Nanobody mutations against a DksA/TraR zinc finger protein

The binder covers a largely helical surface of the zinc finger DksA/TraR C4-type domain-containing protein, where hydrophobic side chains lie among glutamates and arginines. All structures and binding effects described here are computed predictions rather than measurements.

Target sequence: MDGTTSLNDGRLRGQDLDAPERGAHGHEASRPAAGDLTREQIEELTALLLERRRGDQAEAERLAESLGIVLSARSDATADDEHDPEGPTLSSEWSRLQALRGETSDDIRAVDAALDRIRQGTYGACARCGSPIGVDRLRARPTAELCIGCALVVDS

Starting nanobody, numbered sequentially rather than by an antibody scheme: QVQLQESGGGSVQAGGSLRLSCVASGSGFSIILIDWYRQAPGKQRELVAGILSNGNTDYGDFVKGRFTISRDNAKNTVYLQMDSLKPEDTAVYYCAADGLPRSGPLYTYWGHGTQVTVSS

Predicted complex (target, then binder):
Amino acid sequence: MDGTTSLNDGRLRGQDLDAPERGAHGHEASRPAAGDLTREQIEELTALLLERRRGDQAEAERLAESLGIVLSARSDATADDEHDPEGPTLSSEWSRLQALRGETSDDIRAVDAALDRIRQGTYGACARCGSPIGVDRLRARPTAELCIGCALVVDS
Amino acid sequence: QVQLQESGGGSVQAGGSLRLSCVASGSGFSIILIDWYRQAPGKQRELVAGILSNGNTDYGDFVKGRFTISRDNAKNTVYLQMDSLKPEDTAVYYCAADGLPRSGPLYTYWGHGTQVTVSS
Repeated sequence: MDGTTSLNDGRLRGQDLDAPERGAHGHEASRPAAGDLTREQIEELTALLLERRRGDQAEAERLAESLGIVLSARSDATADDEHDPEGPTLSSEWSRLQALRGETSDDIRAVDAALDRIRQGTYGACARCGSPIGVDRLRARPTAELCIGCALVVDS
Repeated sequence: QVQLQESGGGSVQAGGSLRLSCVASGSGFSIILIDWYRQAPGKQRELVAGILSNGNTDYGDFVKGRFTISRDNAKNTVYLQMDSLKPEDTAVYYCAADGLPRSGPLYTYWGHGTQVTVSS
């Protein structure tokens, strides 16, 4: 556990079996919810993020298994004139699975960052302008860091 | 502050059943997710089952329908019913909870673990 990344543990922070992190700093007065979110909305969005993280972790495990299978099949299929030229097809599958693994890893990082914002009391405020991101936007995109207005500026 | 206490571990023969309990105590928290993990000597800890505050459940692939997680909200207790136990299920079982305090950030809490031993 110690020194294990959050990917191996499958858990949000808390860093292994250690005591709760808040104890080291933690006699602060409560922080108000940012971004005009109610306590109930924060609980809802926390559950969505934790559920999404669990799904991403399971997907990462399935992709690792599939990559292992494709790698073994590529080793077997490198003979060129006795087989159909399956090599390019297996290379395409390898590339597709690697892209999916990257997307899943990126999503885990985004989910962990959103959970860290919940931990710090800043979740729901736009990182660019400070305005509320909005509960409907967060329900659709729980990892959003920007309100819709700022997101459009960054994408343009 | 959340405290977690596991119970219900013990020794059983292969094919037997055990029911683990995880009692969450404390005030001022919403418990969002409770998981069971297990760790056998020399192995990495692995997810057994989890239950979210909305009731959704998830299971590790090795479970294959043999275990059932459930929650009694009135008692702040999560159960793991383990049926058709195999020697490979021998491990220390831990519960873990993600709790959101009424005021303050999300925390992850771990119990001390309970031993399950399945003899062939």

In round 1, p.Ala97Glu + p.Pro105Trp is predicted to impair binding severely. In the starting CDR3, Ala97 grazes target Arg11 and Pro105 rests on target Arg119. The variant cannot be placed reliably, so the added charge and the added bulk both remain suspects.

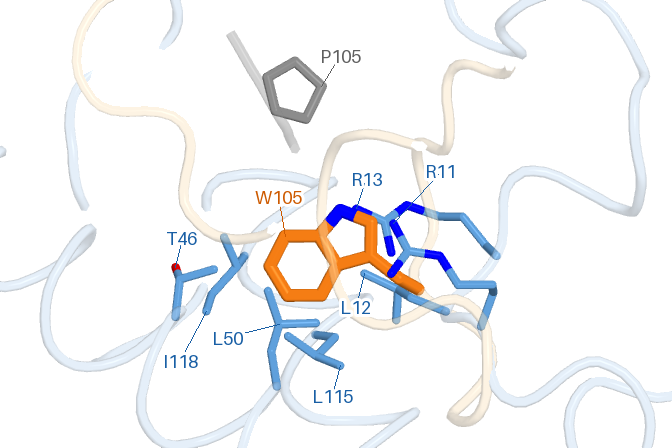
Mutation p.Pro105Trp is overlaid on the earlier pose, old side chain gray and new orange, with target residues including Leu115 and Ile118 in blue. These views use one predicted model apiece and draw its polar contacts as dashes; the discussion ignores those that don't recur across predictions.

Round 2, p.Ser30Arg + p.Tyr109His, is predicted to be very harmful. Binder Ser30 hydrogen-bonds to target Glu43, while Tyr109 only brushes target Pro20. Arginine could in principle pair with that glutamate, but no dependable pose emerges, and neither mutation can be singled out.

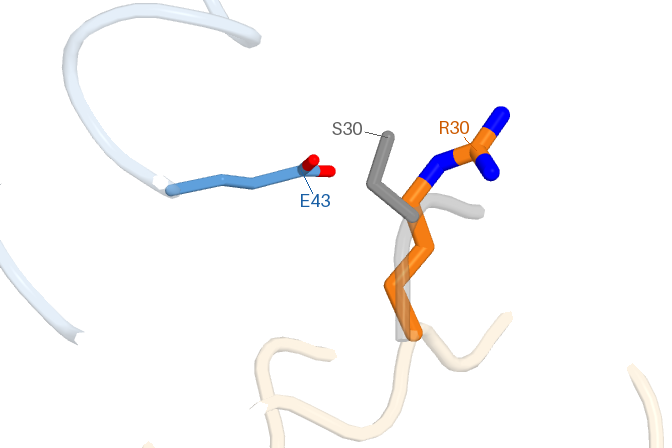
Mutation p.Ser30Arg is shown with target Glu43.

Round 3 makes p.Asp35Glu, which is predicted to destabilize the complex greatly. Binder Asp35 forms salt bridges with target Arg11 and Arg54. The variant's placement is uncertain, but since glutamate keeps the charge, its extra length is the likely problem.

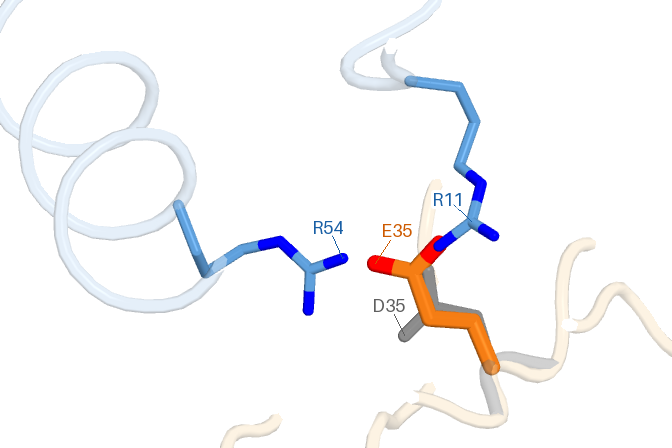
Mutation p.Asp35Glu is overlaid on the earlier pose beside target Arg11 and Arg54.

In round 4, p.Ile32Leu is predicted to impair binding sharply. Ile32 of CDR1 nestles against target Glu43, Thr46, Ala47 and Leu50. Leucine is similarly hydrophobic yet yields no trustworthy pose, suggesting that the branching of the side chain matters.

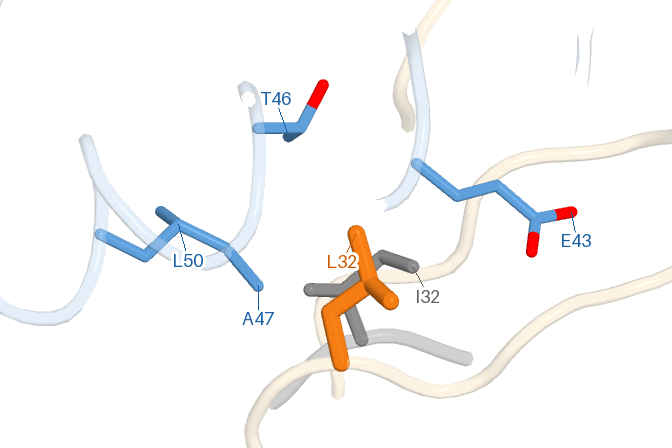
Mutation p.Ile32Leu is shown with target Glu43, Thr46, Ala47 and Leu50.

Round 5, p.Leu33Phe + p.Ala97Val, is predicted to be highly harmful. Binder Leu33 lies against target Leu50, and Ala97 hardly reaches target Arg11. Either larger replacement might cause crowding, though the variant's position is too uncertain to tell.

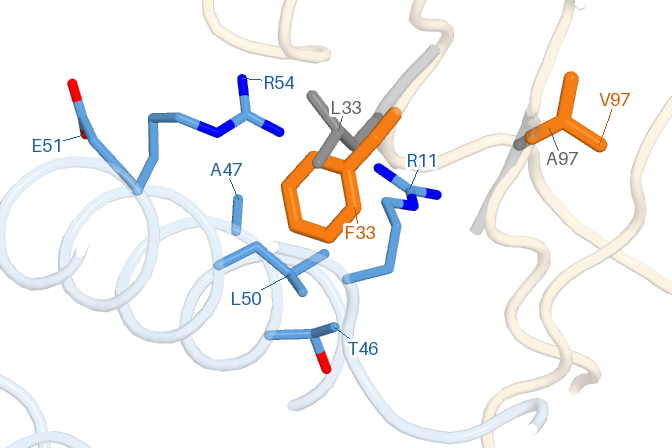
Mutations p.Leu33Phe + p.Ala97Val are overlaid on the earlier pose near target Arg11 and Leu50.

Round 6 introduces p.Pro101Ser, which is predicted to improve binding. This CDR3 position keeps its backbone hydrogen bond to target Arg39, and as the binder shifts, its Ser30 also bonds to that arginine. Removing the proline ring may let the loop settle more favorably. The mutation is carried forward.

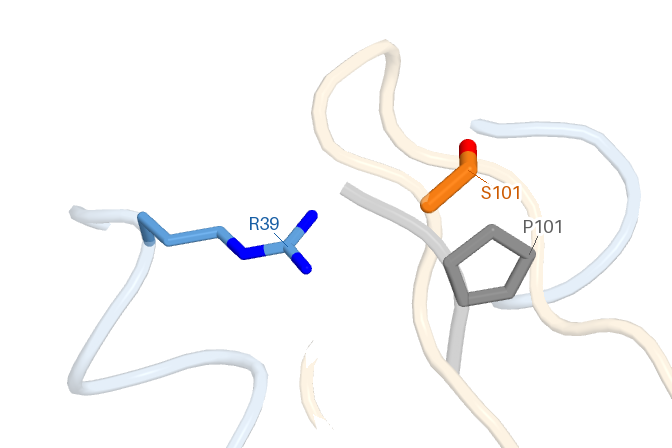
Mutation p.Pro101Ser is shown with target Arg39.

In round 7, p.Ile32Thr + p.Leu106Ala is predicted to destabilize the complex severely relative to the best design so far. Binder Ile32 covers the patch around target Ala47, and Leu106 leans on target Thr46 and Arg119. Both mutations remove hydrophobic surface, which may be why no reliable pose results.

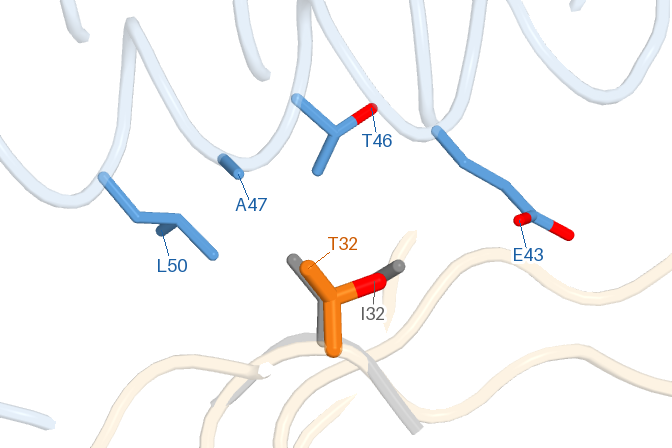
Mutation p.Ile32Thr is overlaid on the earlier pose with target Glu43, Thr46, Ala47 and Leu50.

Round 8, p.Asp58Phe + p.Tyr107Arg, is predicted to be harmful. Phe58 in CDR2 still touches target Arg54 but cannot form aspartate's salt bridge. Binder position 107 goes from skimming target Ala24 to lying against Asp18. The shifted binder gains salt bridges elsewhere, but its Ser30 loses the Arg39 bond and Glu43 packing, and its Leu47 leaves Arg54. The losses apparently outweigh the gains.

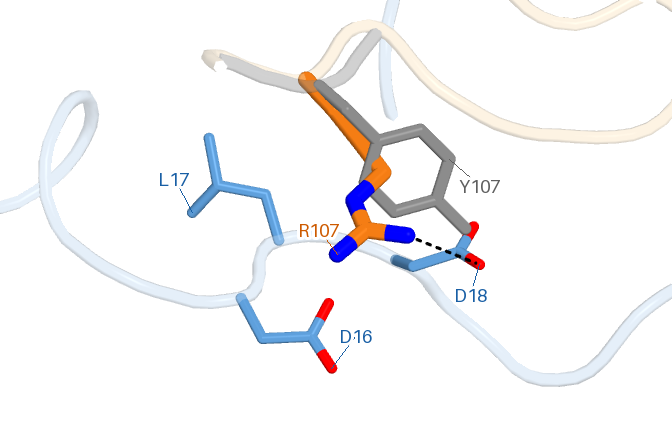
Mutation p.Tyr107Arg is shown near target Asp16, Leu17 and Asp18, with the old binder overlaid on the new pose.

In round 9, p.Ile34Phe + p.Asp98Tyr is predicted to impair binding. Binder position 34 has no lasting target contact either way, and Tyr98 meets target Leu50 as aspartate does. The added bulk may displace the binder, whose Ser30 stops packing against target Glu43.

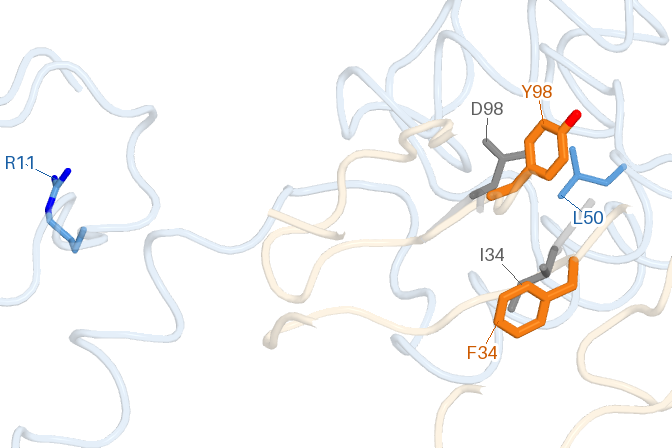
Mutations p.Ile34Phe + p.Asp98Tyr are shown with target Arg11 and Leu50.

Round 10, p.Asp58Ser + p.Tyr107Glu, is predicted to be helpful. Binder Ser58 stays against target Arg54, replacing the salt bridge with a hydrogen bond, which Phe58 could not offer. Glu107 gives up tyrosine's faint touch on target Ala24 and finds no steady partner. These contacts do not clearly explain the gain. Both mutations join Ser101 in the best design so far.

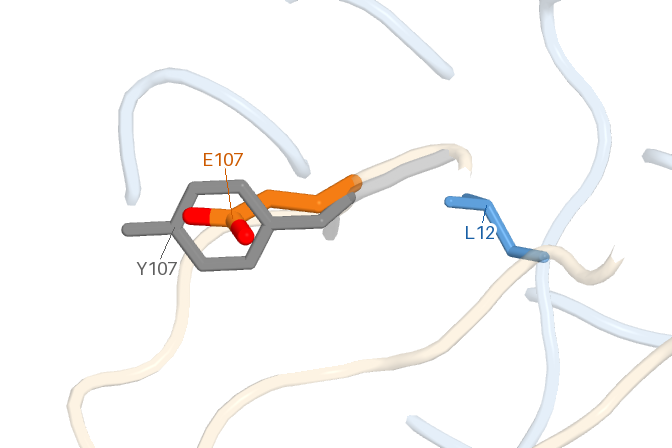
Mutation p.Tyr107Glu is shown with target Leu12, the old binder overlaid on the new pose.

Round 11 brings p.Leu100Val + p.Ser103Asp, predicted to impair binding greatly. Binder Leu100 contacts target Ile42 and Glu43, whereas the shorter valine meets Thr46. Asp103 loses serine's light contacts with target Arg31 and Arg39, and binder Leu52 leaves target Ala47. Either mutation could drive this rearrangement.

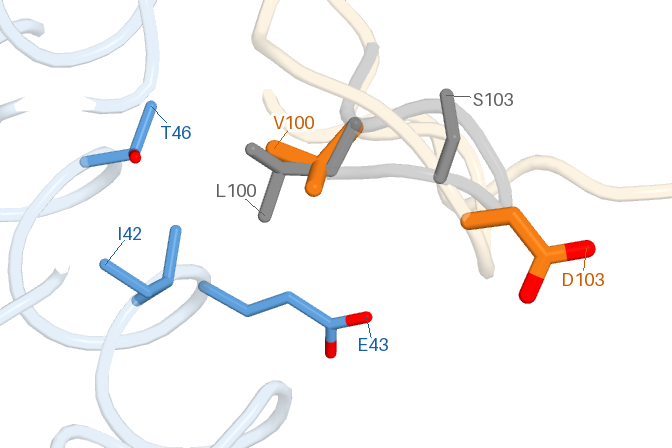
Mutations p.Leu100Val + p.Ser103Asp are shown with target Ile42, Glu43 and Thr46, the old binder overlaid on the new pose.

In round 12, p.Gly99Val + p.Leu100Val + p.Gly104Pro is predicted to stabilize the complex. Here binder Val100 keeps target Ile42 and Glu43 while adding Thr46. Binder Gly28 gains a backbone hydrogen bond to target Arg39 and Leu106 reaches target Leu115, although Leu52 again leaves Ala47. Neither Val99 nor Pro104 holds the target steadily, so replacing the glycines may help by stiffening CDR3. Given round 11, the value of Val100 may depend on its neighbors. All three mutations are kept.

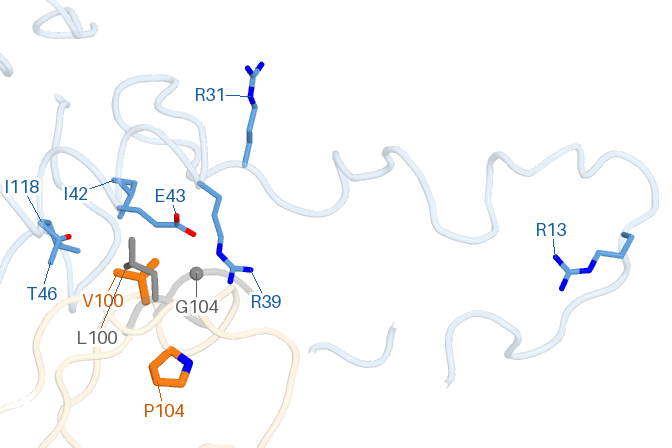
Mutations p.Leu100Val + p.Gly104Pro are shown with target residues including Arg39, Ile42, Glu43 and Thr46.

Round 13, p.Leu33Ser + p.Leu52Phe + p.Ser101Asn, is predicted to be very harmful. Binder Phe52 extends leucine's contact with target Glu51 to Leu50 and Arg54, but the small, polar Ser33 scarcely reaches Leu50. Position 101 only grazes target Arg39 before and after. Binder Gly28 and Ser30 lose their Arg39 bonds, and Ser58 its Arg54 packing, which the broader aromatic contact seemingly cannot offset.

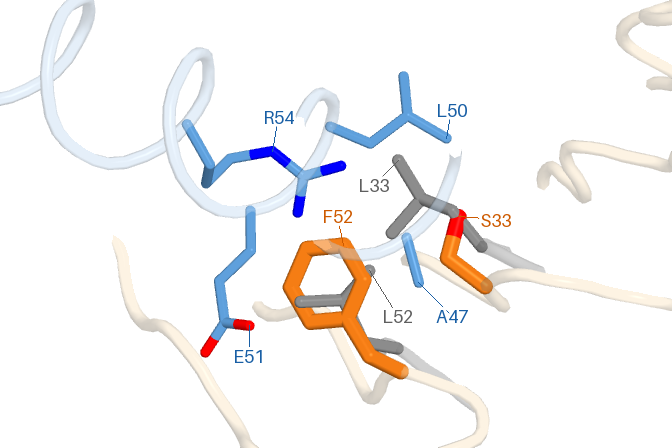
Mutations p.Leu33Ser + p.Leu52Phe are shown with target Ala47, Leu50, Glu51 and Arg54.

In round 14, p.Gly50Asn + p.Leu106Phe is predicted to destabilize the complex strongly. Binder Asn50 hydrogen-bonds to target Arg54, which glycine merely brushes, and Phe106 adds target Leu50 to leucine's contacts. Despite further gains elsewhere, Arg54 loses its salt bridge with binder Asp35, its packing with Leu47 and its hydrogen bond with Ser58. The new contacts probably displace better ones.

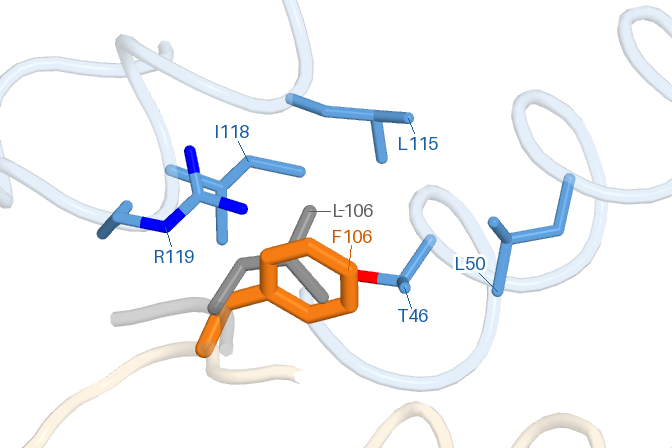
Mutation p.Leu106Phe is shown with target Thr46, Leu50, Leu115, Ile118 and Arg119, the old binder overlaid on the new pose.

Round 15 makes p.Ile32Thr alone, and it is predicted to impair binding severely. Threonine keeps target Thr46, Ala47 and Leu50 but loses Glu43. Binder Ser30, Val100 and Leu106 also lose their holds on target Arg39, Ile42 and Leu115, respectively. A smaller, more polar side chain here seems to loosen both CDR1 and CDR3.

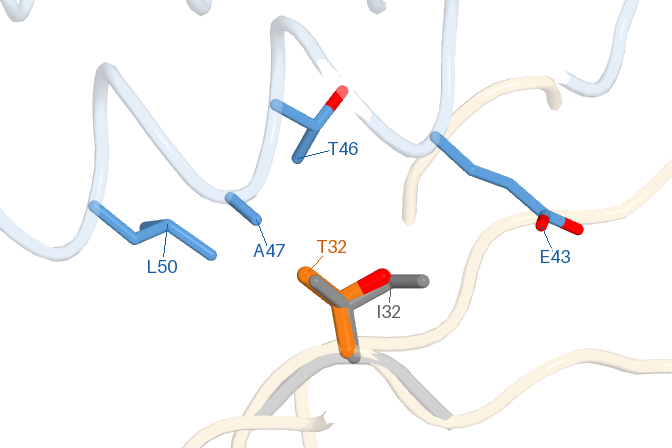
Mutation p.Ile32Thr is shown with target Glu43, Thr46, Ala47 and Leu50, the old binder overlaid on the new pose.

Round 16, p.Gly26Ser + p.Ile32Glu + p.Leu52Ile, is predicted to be highly harmful. Binder Gly26 has no stable target contact, and Leu52 rests on target Glu51. Replacing Ile32 with a negative charge near target Glu43 and Leu50 is a plausible cause, but the variant has no credible pose to confirm it.

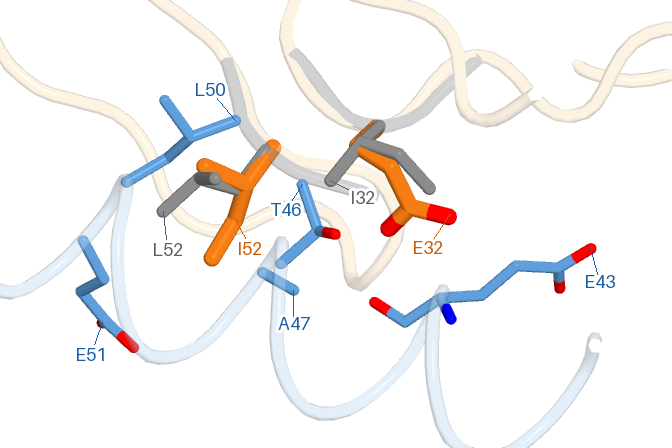
Mutations p.Ile32Glu + p.Leu52Ile are overlaid on the earlier pose near target Glu43, Leu50 and Glu51.

The best design overall comes from round 12 and carries p.Asp58Ser + p.Gly99Val + p.Leu100Val + p.Pro101Ser + p.Gly104Pro + p.Tyr107Glu. It is predicted to bind far better than the starting nanobody, with a confidently modelled interface.

Final sequence: QVQLQESGGGSVQAGGSLRLSCVASGSGFSIILIDWYRQAPGKQRELVAGILSNGNTSYGDFVKGRFTISRDNAKNTVYLQMDSLKPEDTAVYYCAADVVSRSPPLETYWGHGTQVTVSS

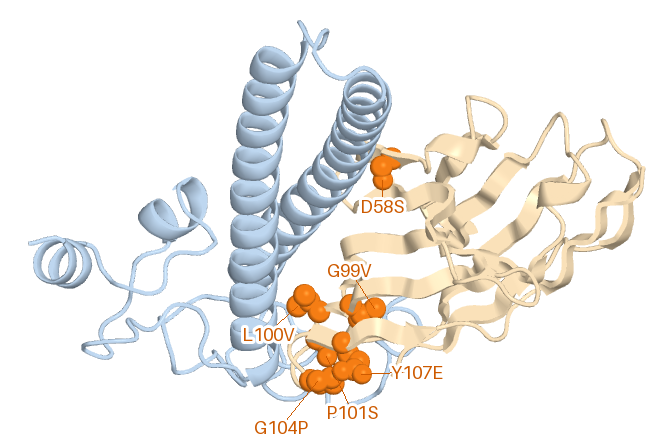
The whole final complex is shown with the target pale blue, the binder pale orange and the changed side chains as orange spheres.

The predictions favor a closely fitted aliphatic center: binder Ile32 and Leu33 around target Leu50, Val100 against target Ile42, Glu43 and Thr46, and Leu106 against target Thr46, Leu115, Ile118 and Arg119. The case for isoleucine at 32 is clearest, since leucine and threonine are each predicted to be very harmful alone.

Around that center, they favor short polar side chains: binder Ser30 for target Arg39 and Glu43, Asn56 for target Glu51, and Asp35 and Ser58 for target Arg54. CDR3 offers room for change, though only Ser101 has a predicted benefit shown in isolation. The predictions argue against lengthening Asp35, putting polar residues into the hydrophobic center, or adding bulky aromatics, although these were only tried alongside other mutations. Above all, they disfavor new contacts that cost the binder its hold on target Arg39 or Arg54.